Side-chain changes in a nanobody designed against a TrmB domain protein

The target is the transcription regulator TrmB N-terminal domain-containing protein from Thermococcaceae.

Target sequence: MKHEDKLTKLETLLRAIGLKKNEIMIYRLLVEKKRGMRIKEIQKELGISERSVRTHVLNLYRKGLLKRELIQRGWLGYIYTAVSPGEILQRIKEHIMKSIEELEKEFKNQTRS

Starting nanobody (VHH), numbered sequentially along the chain: QVQLVESGGGVVQPGRSLRLSCAASGFDLILYDSGWYRQAPGKQRELVASINALAGKTNYADSVKGRFTISRDNSKNTMYLQMNSLKPEDTAVYYCATKHLLDPGGYEYWGQGTQVTVSS

All structures and effects on binding described here are computed predictions, not measurements.

(1) E108L, in CDR3 of the binder, is predicted to be unfavorable for binding. In the parent sequence, meaning the best design so far, E108 lies against target R62 and forms a salt bridge with it. Leucine cannot pair with that charge and may offer nothing in return, although the mutant has no reliable modelled pose in which to check this. The change is not kept.

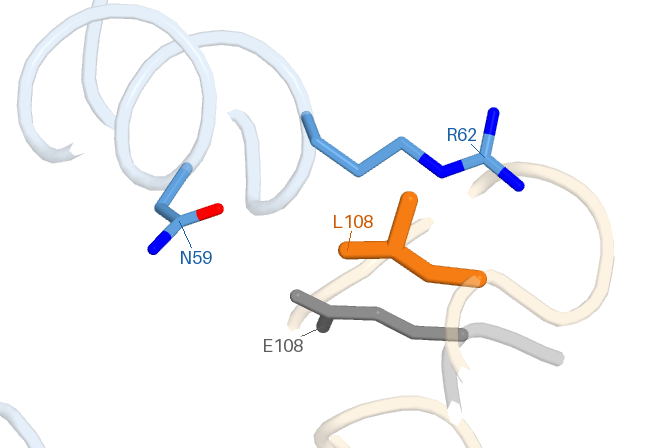
Binder change E108L beside target N59 and R62, with the old side chain in gray, the new one in orange and target residues in blue. Dashes in these pictures mark polar contacts in a single prediction; some don't hold up in repeat predictions, and the text doesn't count them.

(2) The L54V form of the binder is predicted to grip the target far less tightly. L54, in CDR2, rests on I96 and S99 of a target helix. Valine is shorter and branches next to the backbone, so it may fail to reach this surface. The mutant cannot be placed on the target with confidence, and L54 stays.

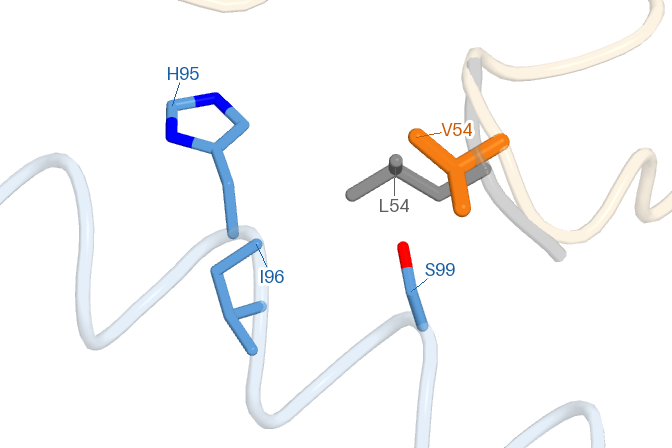
Binder change L54V with target H95, I96 and S99.

(3) For G26L, in CDR1, the predicted effect on binding is about neutral. Binder G26 only grazes the target loop residue K20, whereas L26 makes a backbone hydrogen bond to it. Such a bond does not require a leucine side chain, and the added bulk finds nothing to pack against, which may explain the lack of benefit. The parent sequence keeps glycine.

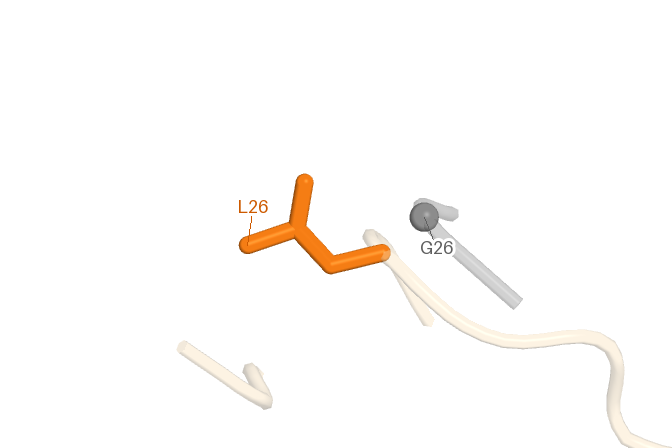
Binder change G26L, with no target residue near enough to be drawn.

(4) With A55L, computed binding shows a large decrease. The methyl group of A55, in CDR2, sits against the target's helical residues S99 and L103. No dependable pose emerges for the mutant, but a plausible inference is that the chains approach too closely here to admit a leucine. Alanine is retained.

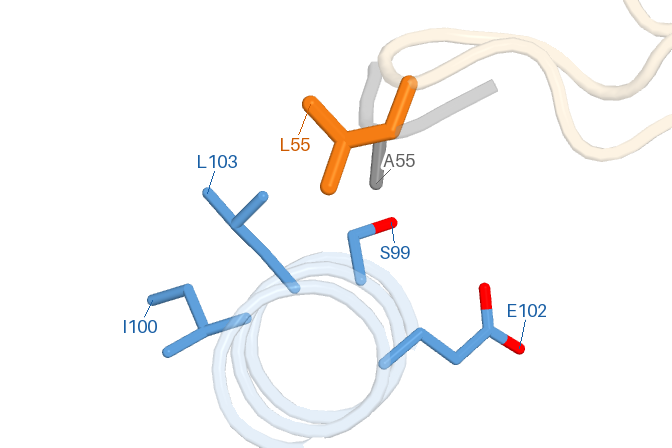
Binder change A55L with target S99, I100, E102 and L103.

(5) It seems that E108Y, when placed in the parent sequence, is unfavorable to predicted binding. An aromatic ring can in principle stack on an arginine, but the mutant's placement is too uncertain to show any such contact with target R62. As with leucine, the salt bridge is given up without evident compensation, and the change is dropped.

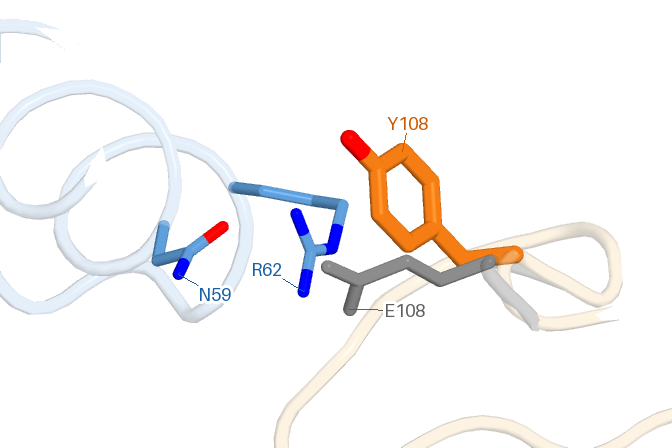
Binder change E108Y with target N59 and R62.

(6) L102V is predicted to be strongly unfavorable for binding. Binder L102, in CDR3, contacts target I17 and I92, two hydrophobic residues that are distant in sequence but close in the fold. Valine may have the wrong reach or shape to engage both. Its own contacts cannot be assigned reliably, and the parent sequence stands.

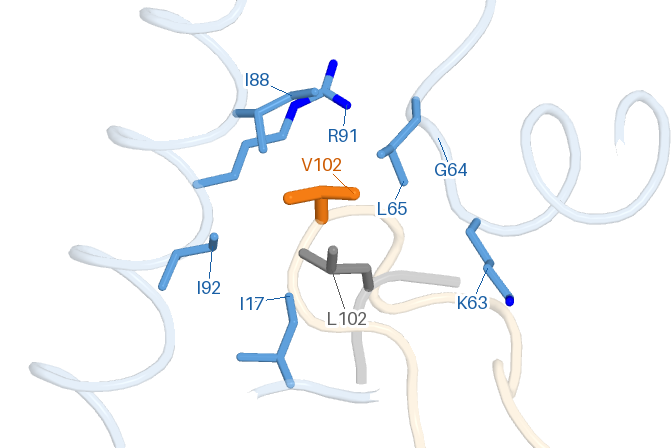
Binder change L102V with target I17, K63, G64, L65, I88, R91 and I92.

(7) The L102N form of the binder is expected to hold the target much less tightly. Asparagine resembles leucine in outline, but it would bring a polar amide to target I17 and I92, whose side chains offer no hydrogen-bond partners. The mutant yields no trustworthy pose, so the need for a nonpolar group is an inference. L102 is kept.

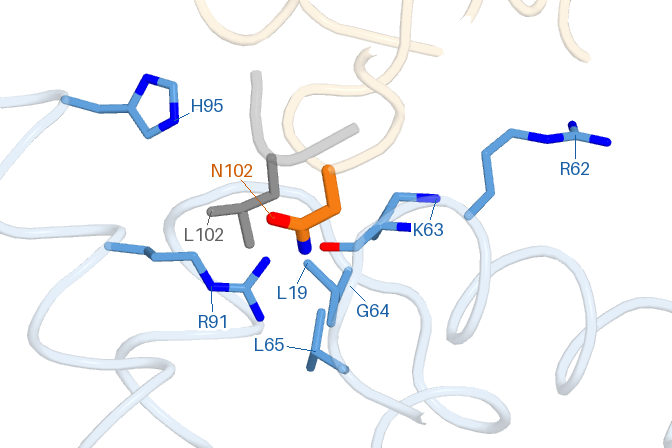
Binder change L102N, laid onto the parent's pose, with target L19, R62, K63, G64, L65, R91 and H95.

(8) For E108W, the predicted effect on binding is unfavorable. Tryptophan removes the charge that pairs with target R62, and the modelled complex is again uncertain. Together with the leucine and tyrosine mutants, this suggests that a large hydrophobic side chain is a poor exchange for glutamate here. The parent sequence is unchanged.

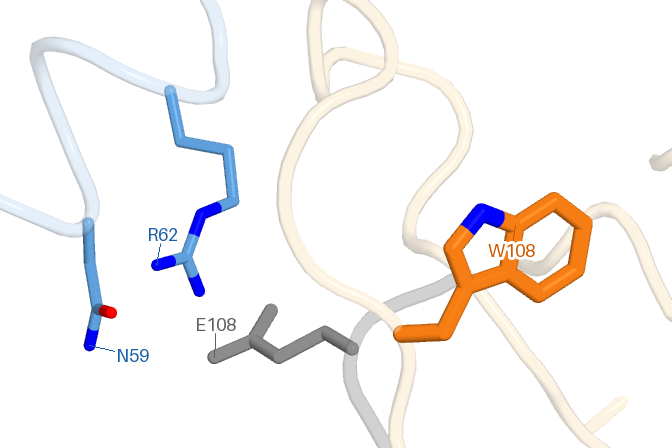
Binder change E108W, laid onto the parent's pose, with target N59 and R62.

(9) L102I brings a large decrease in computed binding. Isoleucine matches leucine in size and is similarly hydrophobic, but it branches one carbon nearer the backbone. Although the mutant's contacts are unresolved, the result suggests that the fit against target I17 and I92 depends on leucine's shape as well as its nonpolar character. The change is rejected.

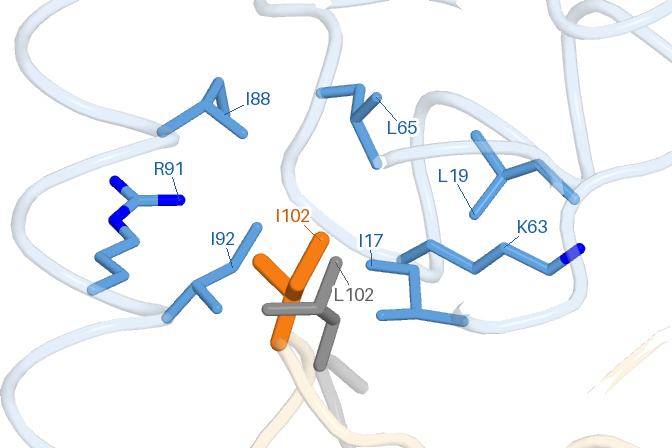
Binder change L102I with target I17, L19, K63, L65, I88, R91 and I92.

(10) Placed in the parent sequence, L54I appears unfavorable to predicted binding. The penalty is smaller than for valine, perhaps because the extra carbon recovers some of leucine's reach toward target I96 and S99 while the early branch remains awkward. No pose is firm enough to confirm this, and L54 remains.

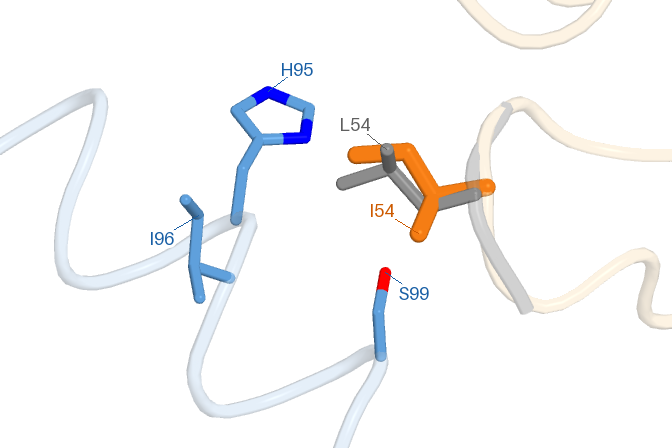
Binder change L54I with target H95, I96 and S99.

(11) A55I is predicted to be unfavorable for binding. Like leucine, isoleucine adds bulk where alanine already meets target S99 and L103, so crowding is again the likely cause. The mutant's position on the target is uncertain, and the contacts do not explain why it fares less badly than A55L. Alanine stays.

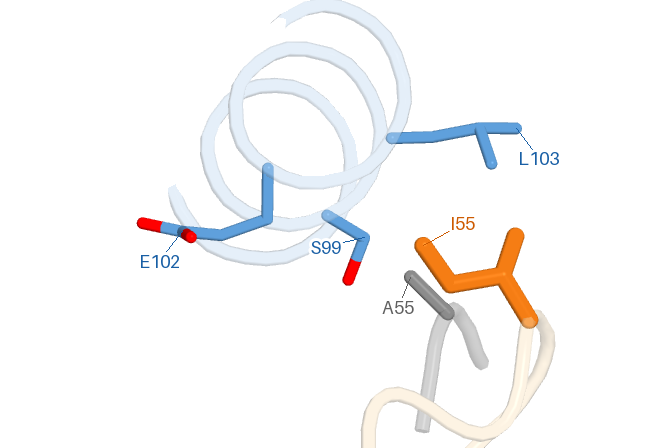
Binder change A55I with target S99, E102 and L103.

(12) The P104M form of the binder is predicted to grip the target more tightly. P104, in CDR3, only brushes target R62 and K63. M104 forms a backbone-to-backbone hydrogen bond with R62 and packs against target K63, G64 and R91. Replacing proline frees a backbone NH and supplies a long, flexible side chain, and either could contribute to the gain. P104M is carried into the parent sequence.

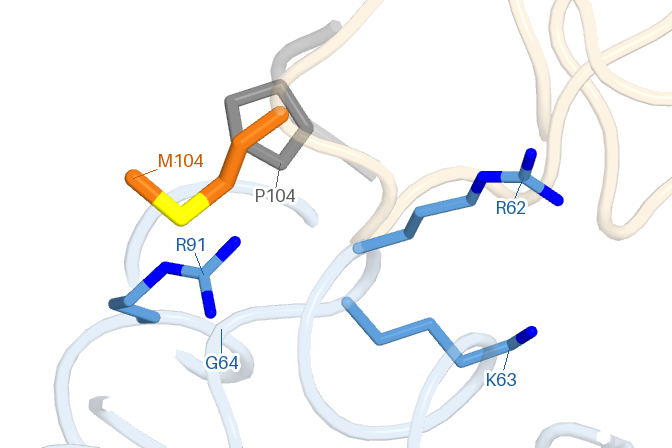
Binder change P104M with target R62, K63, G64 and R91.

(13) For L54N, the predicted effect on binding is strongly unfavorable. In the current parent L54 packs against target S99, whereas N54 hardly reaches it. Binder D103 gains a salt bridge with target R62, but this does not make up the loss. Taken with the valine and isoleucine mutants, the result suggests that position 54 needs both the shape and the hydrophobicity of leucine, which is retained.

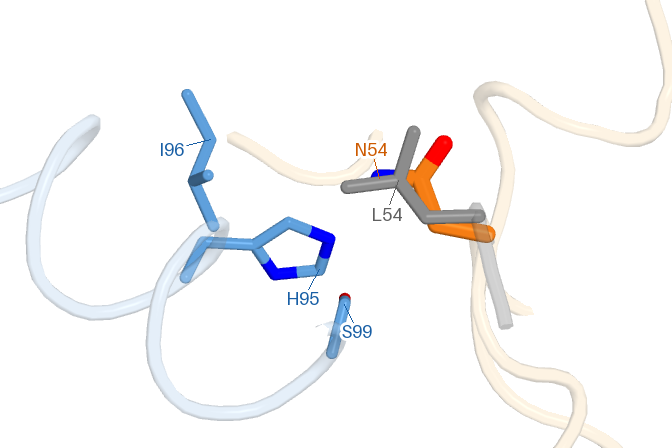
Binder change L54N with target H95, I96 and S99.

(14) With K57S, computed binding shows essentially no change. K57, in CDR2, lies against target E102 without a modelled salt bridge, and S57 makes a hydrogen bond to the same residue. One modest contact appears to substitute for another. The parent sequence keeps lysine.

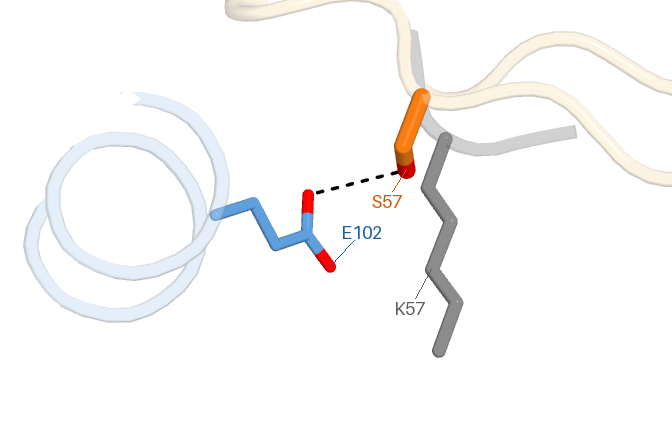
Binder change K57S with target E102.

(15) It seems that E108P, when placed in the parent sequence, is favorable to predicted binding. In this parent, which carries M104, E108 no longer forms its salt bridge and only skims target N59, R62 and K63. P108 packs against R62, which also gains a salt bridge from binder D103 and a hydrogen bond from binder Y109. The compact, rigid proline may set CDR3 so that its neighbors engage the arginine. Because the bulky replacements were made in an earlier parent, the comparison with them is indirect. E108P is carried forward.

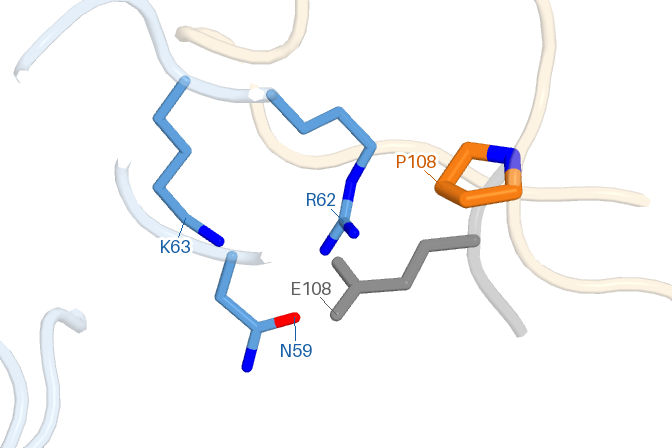
Binder change E108P with target N59, R62 and K63.

(16) L101F, in CDR3, is predicted to be favorable for binding. L101 packs against target H95 and makes a backbone hydrogen bond to it. F101 preserves both interactions and also reaches target I17, while binder L102 loses its own contact with I17. The broad aromatic ring probably spans H95 and I17 well enough to outweigh that loss. L101F joins the parent sequence.

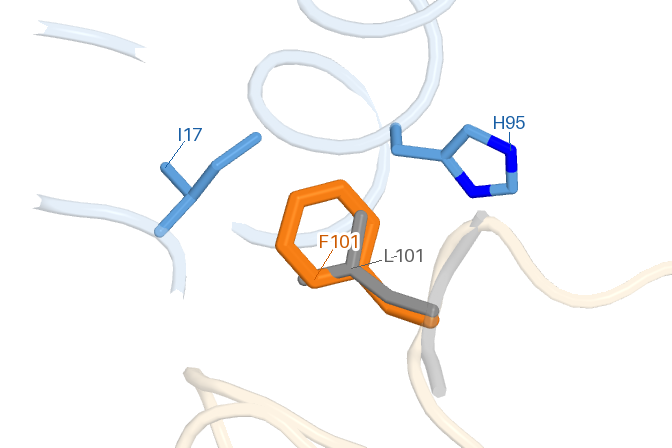
Binder change L101F with target I17 and H95.

(17) The F101V form of the binder is expected to grip the target far less tightly. V101 retains the packing and the backbone hydrogen bond with target H95 but falls short of target I17. Binder L102 picks up contacts with target I17 and R91 without rescuing the mutant. This supports the inference that position 101 benefits from a side chain large enough to cover both H95 and I17. F101 is kept.

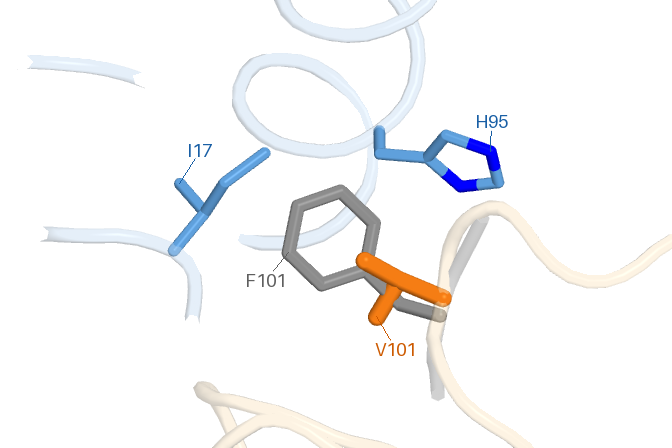
Binder change F101V with target I17 and H95.

(18) For D103S, in CDR3, the predicted effect on binding is unfavorable. In the current parent, D103 rests against target R62 and makes its salt bridge with target K63. The shorter, uncharged serine has only marginal contact with either. A negative charge probably suits this pair of basic residues, and aspartate stays.

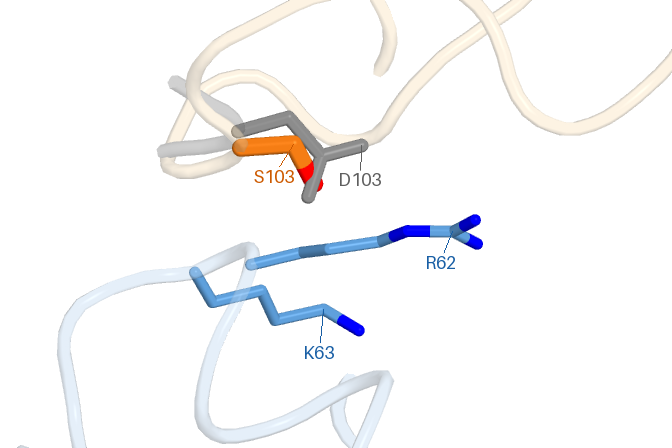
Binder change D103S with target R62 and K63.

(19) H100Y, in CDR3, gives a large decrease in computed binding. Like histidine, tyrosine makes a hydrogen bond to the backbone of target I17 and lies against target K63, and it adds a contact with target L19. Elsewhere, binder L102 and M104 gain packing on target R91, but K63 loses both its contact with L102 and its salt bridge with binder D103. The larger ring may disturb the arrangement around K63, although the contacts do not fully explain the size of the drop. H100 is retained.

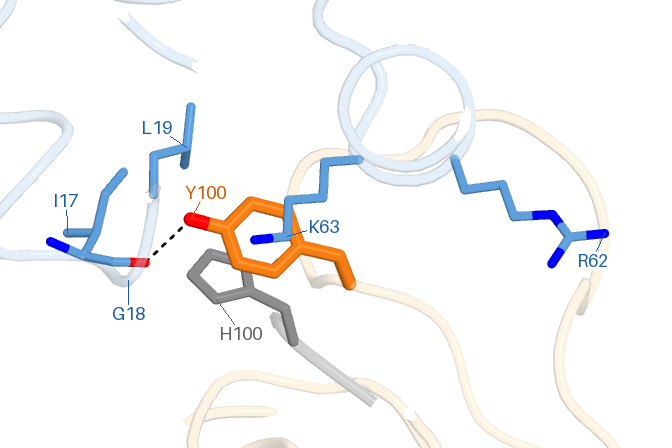
Binder change H100Y with target I17, G18, L19, R62 and K63.

The best design of the series carries L101F, P104M and E108P. It is predicted to bind far better than the starting nanobody, and its interface is modelled with confidence.

Final sequence: QVQLVESGGGVVQPGRSLRLSCAASGFDLILYDSGWYRQAPGKQRELVASINALAGKTNYADSVKGRFTISRDNSKNTMYLQMNSLKPEDTAVYYCATKHFLDMGGYPYWGQGTQVTVSS

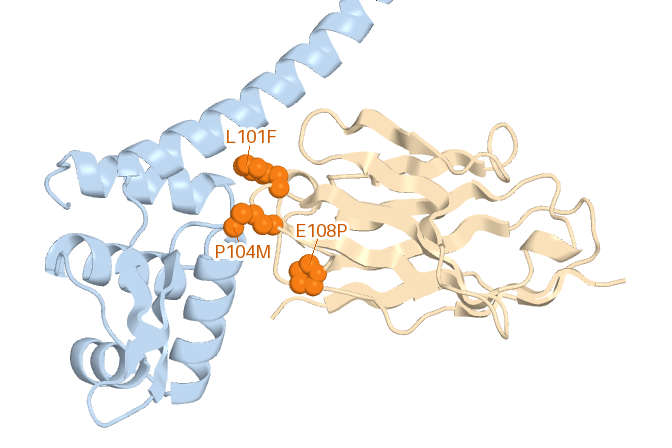
The whole final complex, with the target in pale blue, the binder in pale orange and the side chains that differ from the start as orange spheres.

The predictions favor a binder whose CDR3 covers both the target surface formed by I17, I92 and H95 and the basic pair R62 and K63. On the binder, this means histidine at 100 to bond with the I17 backbone, phenylalanine at 101 to span I17 and H95, and leucine at 102 to fit against I92 and K63. Aspartate is preferred at 103 for its charge, methionine at 104 for its packing and its backbone bond to R62, and proline at 108 against the same arginine. In CDR2, the predictions favor leucine at 54 and a small alanine at 55, facing the target helix around S99.

Binder positions 26 and 57 appear more tolerant. Serine serves about as well as lysine at 57, and G26 makes the backbone hydrogen bond to target K20 in the final design without any side chain. The predictions disfavor β-branched or polar replacements for the binder's leucines at 54 and 102, added bulk at 55, tyrosine at 100, valine at 101, loss of the acid at 103, and large hydrophobic side chains at 108.